Student: The target is a glutaredoxin family protein from Luteimonas, with this sequence: MKRVQAGLIGVFALAGVALAYWYAGPRERADLPPVQVEVGDYAAFHDPVGSRVVLYTLASCPICGVAKETLDALGVEYVERSLDDTPSLREDVRALGARSVPLMIAGRHKVEGFDRQVFRDTLEAESLIPPDVR

The starting minibinder is: ESLEDFNKKIGKLMEKAGFEPINAFLDEDDDNKLYVMYRRRDDDKEYYETEIFLDDGEWKAKLAEYSDDPNFLKNAKPLTEDEVKKELGLDDQ

Predicted starting complex, target first:
Amino acid sequence: MKRVQAGLIGVFALAGVALAYWYAGPRERADLPPVQVEVGDYAAFHDPVGSRVVLYTLASCPICGVAKETLDALGVEYVERSLDDTPSLREDVRALGARSVPLMIAGRHKVEGFDRQVFRDTLEAESLIPPDVR
Amino acid sequence: ESLEDFNKKIGKLMEKAGFEPINAFLDEDDDNKLYVMYRRRDDDKEYYETEIFLDDGEWKAKLAEYSDDPNFLKNAKPLTEDEVKKELGLDDQ
């Protein structure tokens, strides 16, 4: 009895190891870092919309609402591009080397994912936050 | 019931359990499959992911703590909203 003596435990060990090697696929959808910042040339994404700040969103994305609130609180003008309304915008996200939302293109910065300090630091670096007015 | 509506329900449960959302994306091949990553508020190194999908006409969610095991979500059981609530320890009473 070859694999029978390896029994259920042996099957667990072999199946677990084999599944781990076979299922490198889970990385393709689950392994994105929480927030990524990249510097590049994003004129192709600014010029058609006439804005230095473009925010890609999904209606089903709860943190996208927080991202919008953050931009609003900072007084930053931006154009929202909803993937729900225009599914072909997924091509933009892919061309930007991203897959998740919120995705902000601010001047020469690309920010994938949301963190309040990362958004603020990026927008400050691009001089996109209006000065306070009293 | 839409993907947005179901995810909002799951998201409220996750937030009640102490998690905040970080990002989301749709599956490359299935517009009815959404992934959302969460971070625990009191431990910024603890992440959970939900996979929301349509299973035979019913919305379901898988959830699991993120780990370096590439199969961390594969073994998660598909859950209804009520089952997610139970899994998170948020039983109604």

Tutor: Every structure and binding effect we discuss is predicted by computation, not measured.

Student: Suppose the binder gets E49→Y. Is that a predicted upgrade for binding?

Tutor: No, a downgrade. E49, on the binder's third strand, only grazes the target's R29, and with tyrosine there the complex has no reliable pose. Losing a negative charge near an arginine may matter, but there are no trustworthy new contacts to check. The starting design remains the baseline.

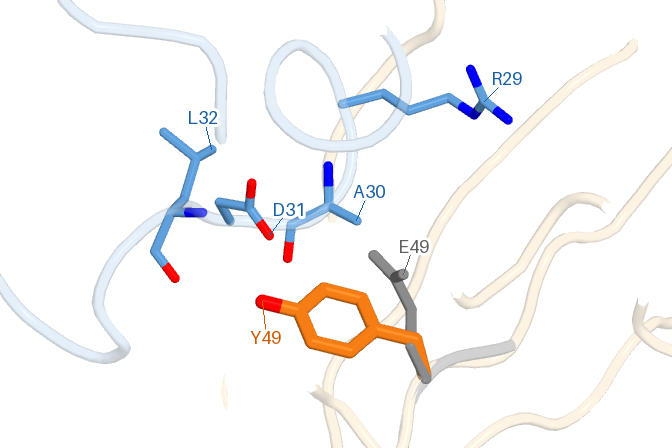
E49→Y overlaid on the baseline pose near target R29, A30, D31 and L32, with the old side chain gray, the new one orange and target residues blue. Dashes in these pictures mark polar contacts in a single prediction; some don't hold up in repeat predictions, and the text doesn't count them.

Student: How would you categorise the predicted effect of F25→E: affinity-enhancing, reducing or neutral?

Tutor: Affinity-enhancing. On the binder's first strand, F25 lies against the target's R29, L32, R99 and S100. Glutamate gives up the first two contacts, keeps the others and forms a salt bridge with R99. Pairing with that positive charge seems worth more than the ring's broader packing. This mutant becomes the baseline.

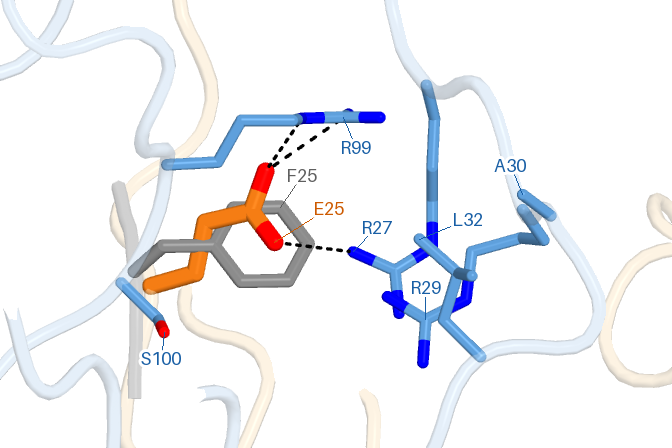
F25→E with target R27, R29, A30, L32, R99 and S100.

Student: Assume we add L26→M. Is binding predicted to drop?

Tutor: Yes, it is. Leucine at this first-strand position touches the target's L58 and R90. Methionine touches both too, but the pose shifts. A more flexible chain with no new partner may simply fit less well, so leucine stays.

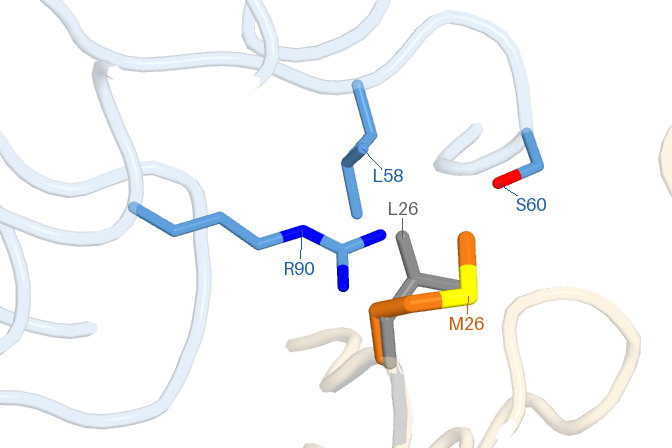
L26→M with target L58, S60 and R90, the old binder overlaid on the new pose.

Student: With I22→W, would the binder be expected to hold on more firmly?

Tutor: No, about as firmly as before. I22, in the first strand, rests on the target's P34 and V35 and makes a backbone-to-backbone hydrogen bond with its F114. Tryptophan keeps that bond and the P34 contact, loses V35 and hydrogen-bonds to P34's backbone. The pose shifts, with binder N23 gaining a hydrogen bond to target S100 and binder R39 reaching P34. Gains and losses apparently cancel, and the baseline stands.

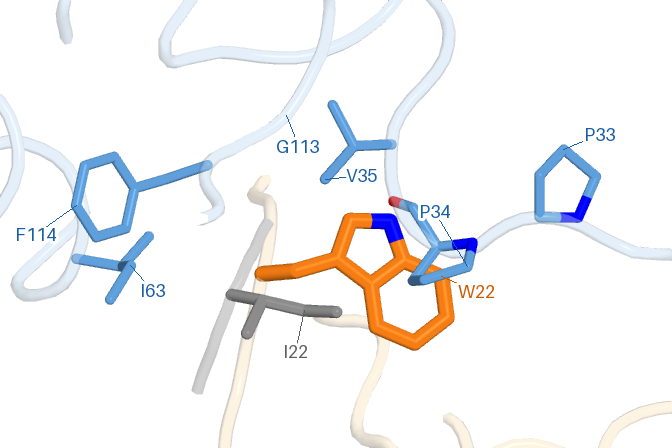
I22→W with target P33, P34, V35, I63, G113 and F114.

Student: Would swapping in M37→N be an upgrade in the predictions?

Tutor: No, more of a wash. M37, on the second strand, only brushes the target's R29 and P34, and the shorter asparagine makes no lasting contact. The salt bridge from binder D31 to target R90 also disappears, so neither it nor the methionine seems essential. The mutation is not kept.

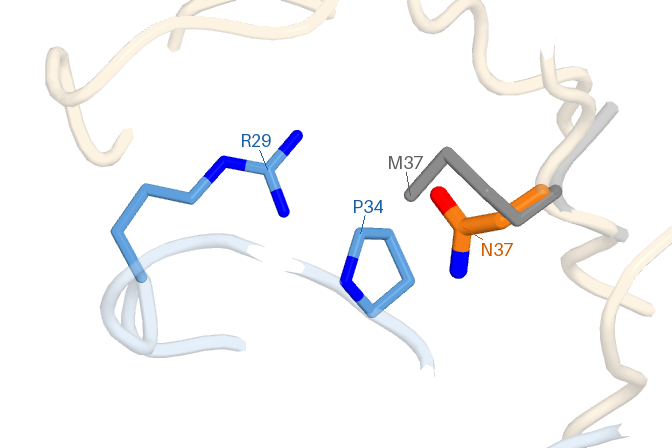
M37→N with target R29 and P34.

Student: Which predicted category does P21→V fall into?

Tutor: Affinity-reducing, and strongly so. P21, in the binder's first strand, sits against I63 on a target helix. With valine, no dependable pose emerges. Valine is also small and nonpolar, so proline may contribute something more specific, such as its ring shape or its restraint on the backbone. Proline stays.

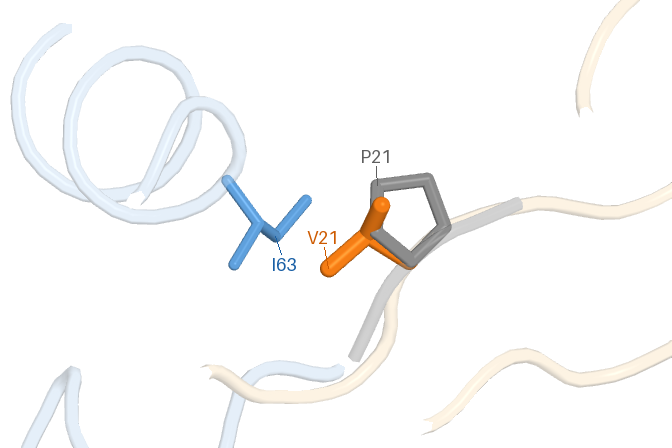
P21→V overlaid on the baseline pose beside target I63.

Student: If N7→D is introduced, does predicted binding fall?

Tutor: Yes, it falls. N7, on the binder's first helix, hydrogen-bonds to the backbone of target S60. Aspartate loses that bond and leans on target P62 in a shifted pose. Asparagine's amide can donate a hydrogen bond while aspartate's carboxylate cannot, which plausibly explains the loss. We keep asparagine.

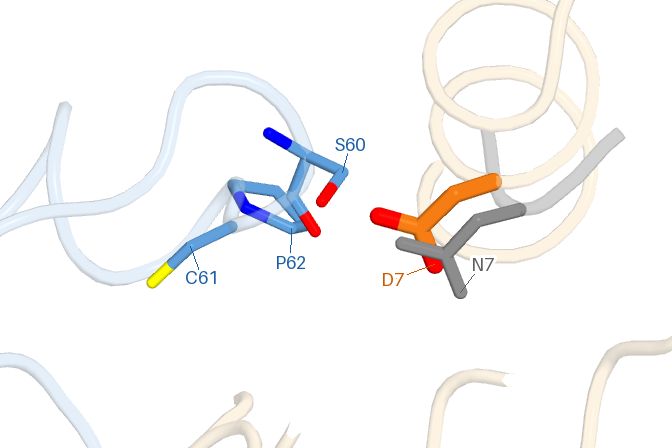
N7→D with target S60, C61 and P62.

Student: Would P21→K give a firmer modelled grip?

Tutor: No, a far weaker one. Proline's compact contact with target I63 gives way to no credible pose at all. Lysine brings a long, charged chain to a nonpolar neighbour, but uncharged valine also does badly, so losing proline is the likelier common cause. The baseline is unchanged.

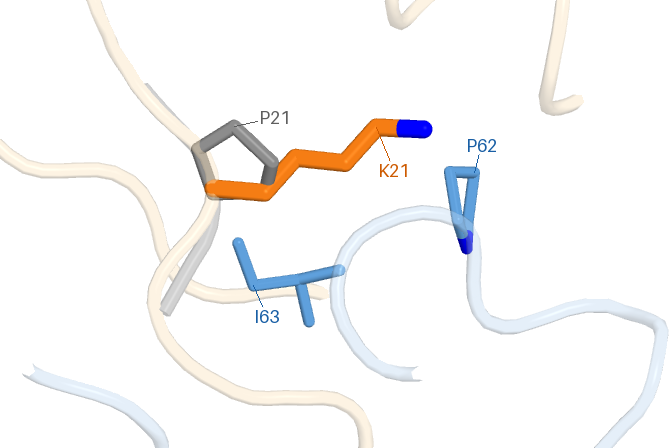
P21→K overlaid on the baseline pose near target P62 and I63.

Student: Suppose it is P21→L instead. Is that a predicted upgrade?

Tutor: No, a large downgrade, again without a reliable pose. Leucine would ordinarily be a good partner for the target's I63, so being hydrophobic is evidently not enough. All three replacements suggest that proline's own geometry matters, and it stays.

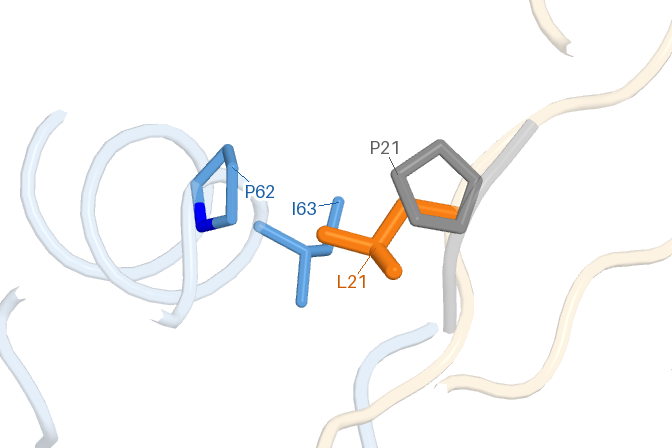
P21→L overlaid on the baseline pose near target P62 and I63.

Student: Is L26→E predicted to enhance affinity, reduce it or leave it alone?

Tutor: To enhance it. Leucine merely lies against the target's L58 and R90. Glutamate still touches L58, probably through its carbon stem, and makes a salt bridge with R90. Binder D31 loses its own bridge to that arginine, so position 26 may be the better place for the charge. This is the new baseline, carrying E25 and E26.

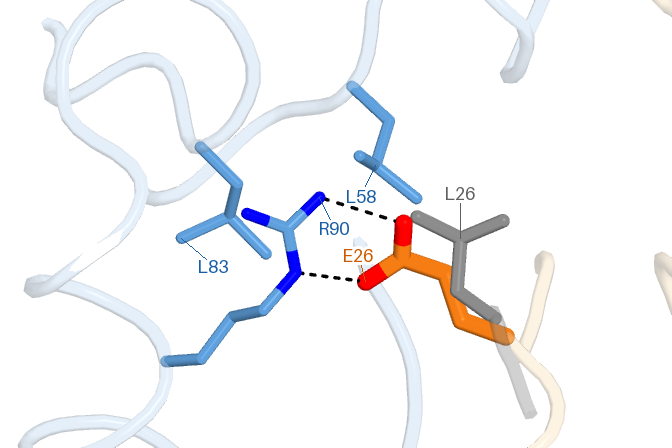
L26→E with target L58, L83 and R90.

Student: Assume E28→L comes next. Is binding predicted to drop?

Tutor: Yes, predicted to drop. Position 28 is in a binder loop, and neither side chain makes steady contact with the target. Elsewhere, binder Y66 moves from target A30 to R29. These contacts do not really explain the decline. Glutamate is retained.

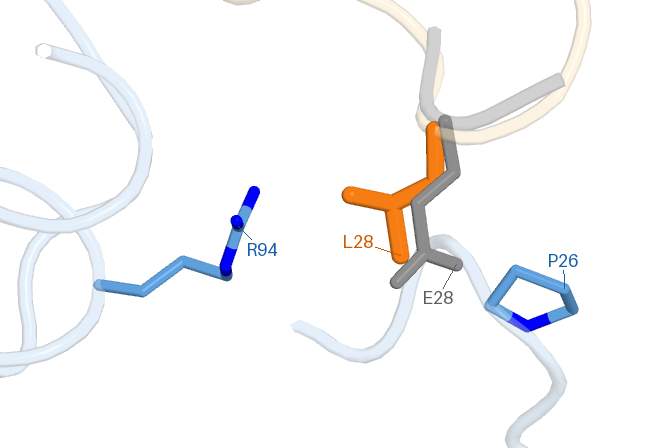
E28→L with target P26 and R94.

Student: With E25→D, would the predicted hold be firmer?

Tutor: No, much less firm. Like glutamate, aspartate touches the target's R99 and S100 and forms the salt bridge to R99. The losses are elsewhere: binder E4 leaves target S60, and binder Y66 loses a hydrogen bond to the backbone of target L32. Perhaps a chain one carbon shorter keeps the bridge only at the expense of the surrounding fit. E25 stays.

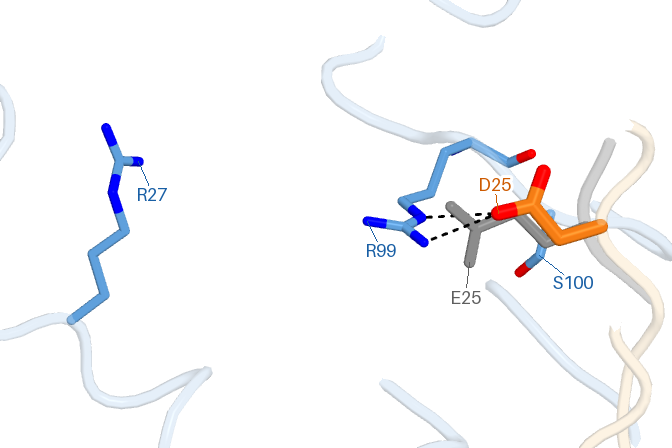
E25→D with target R27, R99 and S100.

Student: Would I22→T count as an upgrade in predicted binding?

Tutor: No, a downgrade. Threonine keeps isoleucine's backbone bond to target F114 and its contact with V35, but loses P34. Binder Y66 loses its interactions with target A30 and L32, and binder E49 comes close to the like-charged target D31. Binder N23 gains a hydrogen bond to target S100 and a contact with G113, apparently too little to compensate. Since tryptophan is tolerated, enough bulk to cover P34 may be what counts. We keep isoleucine.

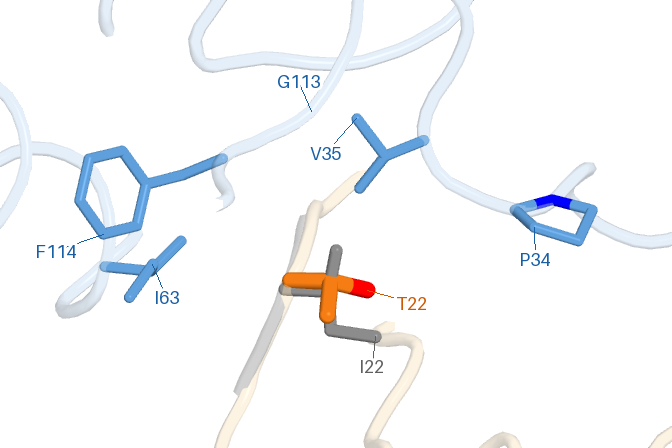
I22→T with target P34, V35, I63, G113 and F114.

Student: How do the predictions categorise E26→V?

Tutor: Strongly affinity-reducing. Valine still touches the target's L58 and R90, but cannot make glutamate's salt bridge to R90. Leucine, methionine and valine all reach both residues, so the charge pair is probably what sets glutamate apart. E26 remains.

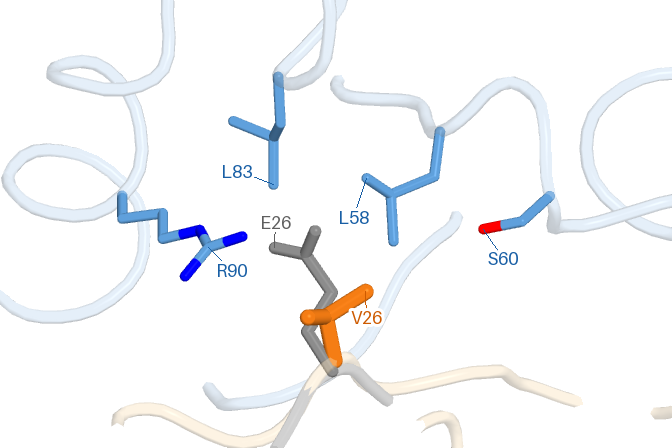
E26→V with target L58, S60, L83 and R90.

Student: If we introduce E4→I, is binding expected to drop?

Tutor: No, it is expected to rise. Position 4, on the binder's first helix, lies against the target's A59 and S60 both before and after. Glutamate has no salt bridge there, so a nonpolar side chain may cover these small residues without the cost of partly burying a charge. I4 joins the baseline.

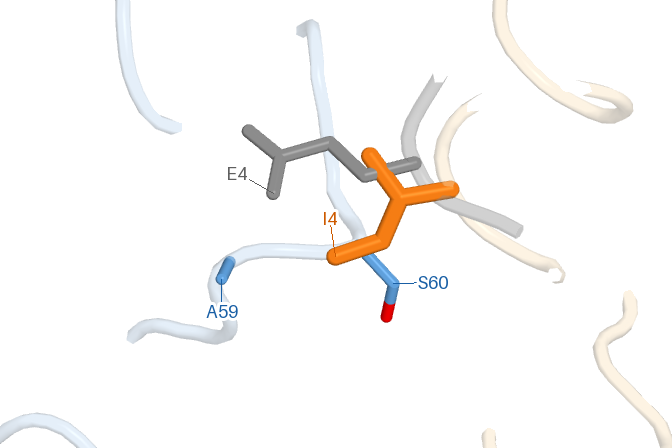
E4→I with target A59 and S60.

Student: Would D55→E make the modelled binder hold on more firmly?

Tutor: No, about as firmly as before. This third-strand position has no steady target contact with either residue, and the charge is the same. The pose shifts without a clear benefit, so the baseline keeps aspartate.

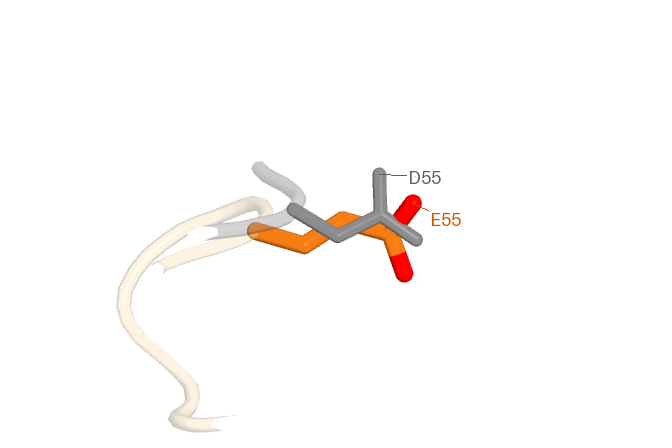
D55→E, with no target residue near enough to be drawn.

Student: Suppose we swap in N23→S. Is that a predicted upgrade?

Tutor: No, essentially a wash. N23, in the first strand, rests on target S100, whereas the smaller serine only skims the target's I63, S100, V101, P102 and G113. The pose shifts, bringing binder P21 and V36 against target P62, which may offset the looser contact. Asparagine stays.

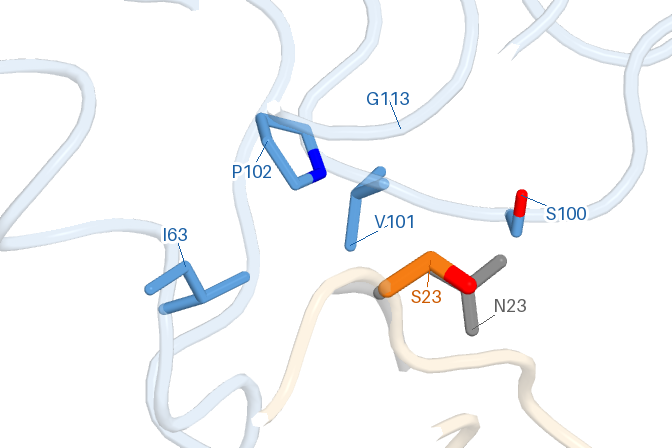
N23→S with target I63, S100, V101, P102 and G113, the old binder overlaid on the new pose.

Student: Which design comes out best overall?

Tutor: The one combining E4→I, F25→E and L26→E. It is predicted to bind far better than the starting design, with a confidently modelled interface. Its sequence is: ESLIDFNKKIGKLMEKAGFEPINAEEDEDDDNKLYVMYRRRDDDKEYYETEIFLDDGEWKAKLAEYSDDPNFLKNAKPLTEDEVKKELGLDDQ

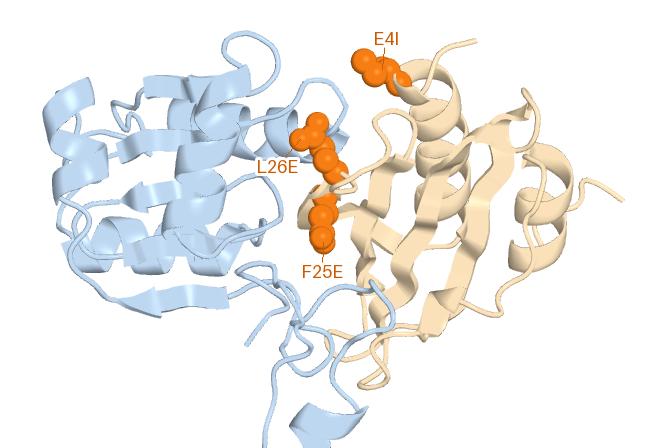
The whole final complex, with the target pale blue, the binder pale orange and the side chains that differ from the start as orange spheres.

Student: So what does this target want from a binder?

Tutor: The predictions favor an interface built around the binder's first strand. I22 and A24 make backbone hydrogen bonds to target F114 and V101. Position 21 needs proline against target I63, and position 22 suits a sizeable hydrophobic side chain over target P34, while position 23 accepts asparagine or serine. Positions 25 and 26 favor glutamates facing the target's arginines: in the final model, E25 pairs with R27 and R99, and E26 with R90.

On the binder's first helix, the predictions favor nonpolar isoleucine at position 4, against target A59 and S60, and asparagine at 7 to bond with the S60 backbone. Binder E49 and R39 add salt bridges to target R27 and D115, though R39 is never varied.

They argue against replacing P21, shortening E25 to aspartate, making position 26 nonpolar, or placing threonine at 22, aspartate at 7 or tyrosine at 49. Even positions without steady contact call for care, since the mutation at 55 is neutral but leucine at 28 lowers predicted binding.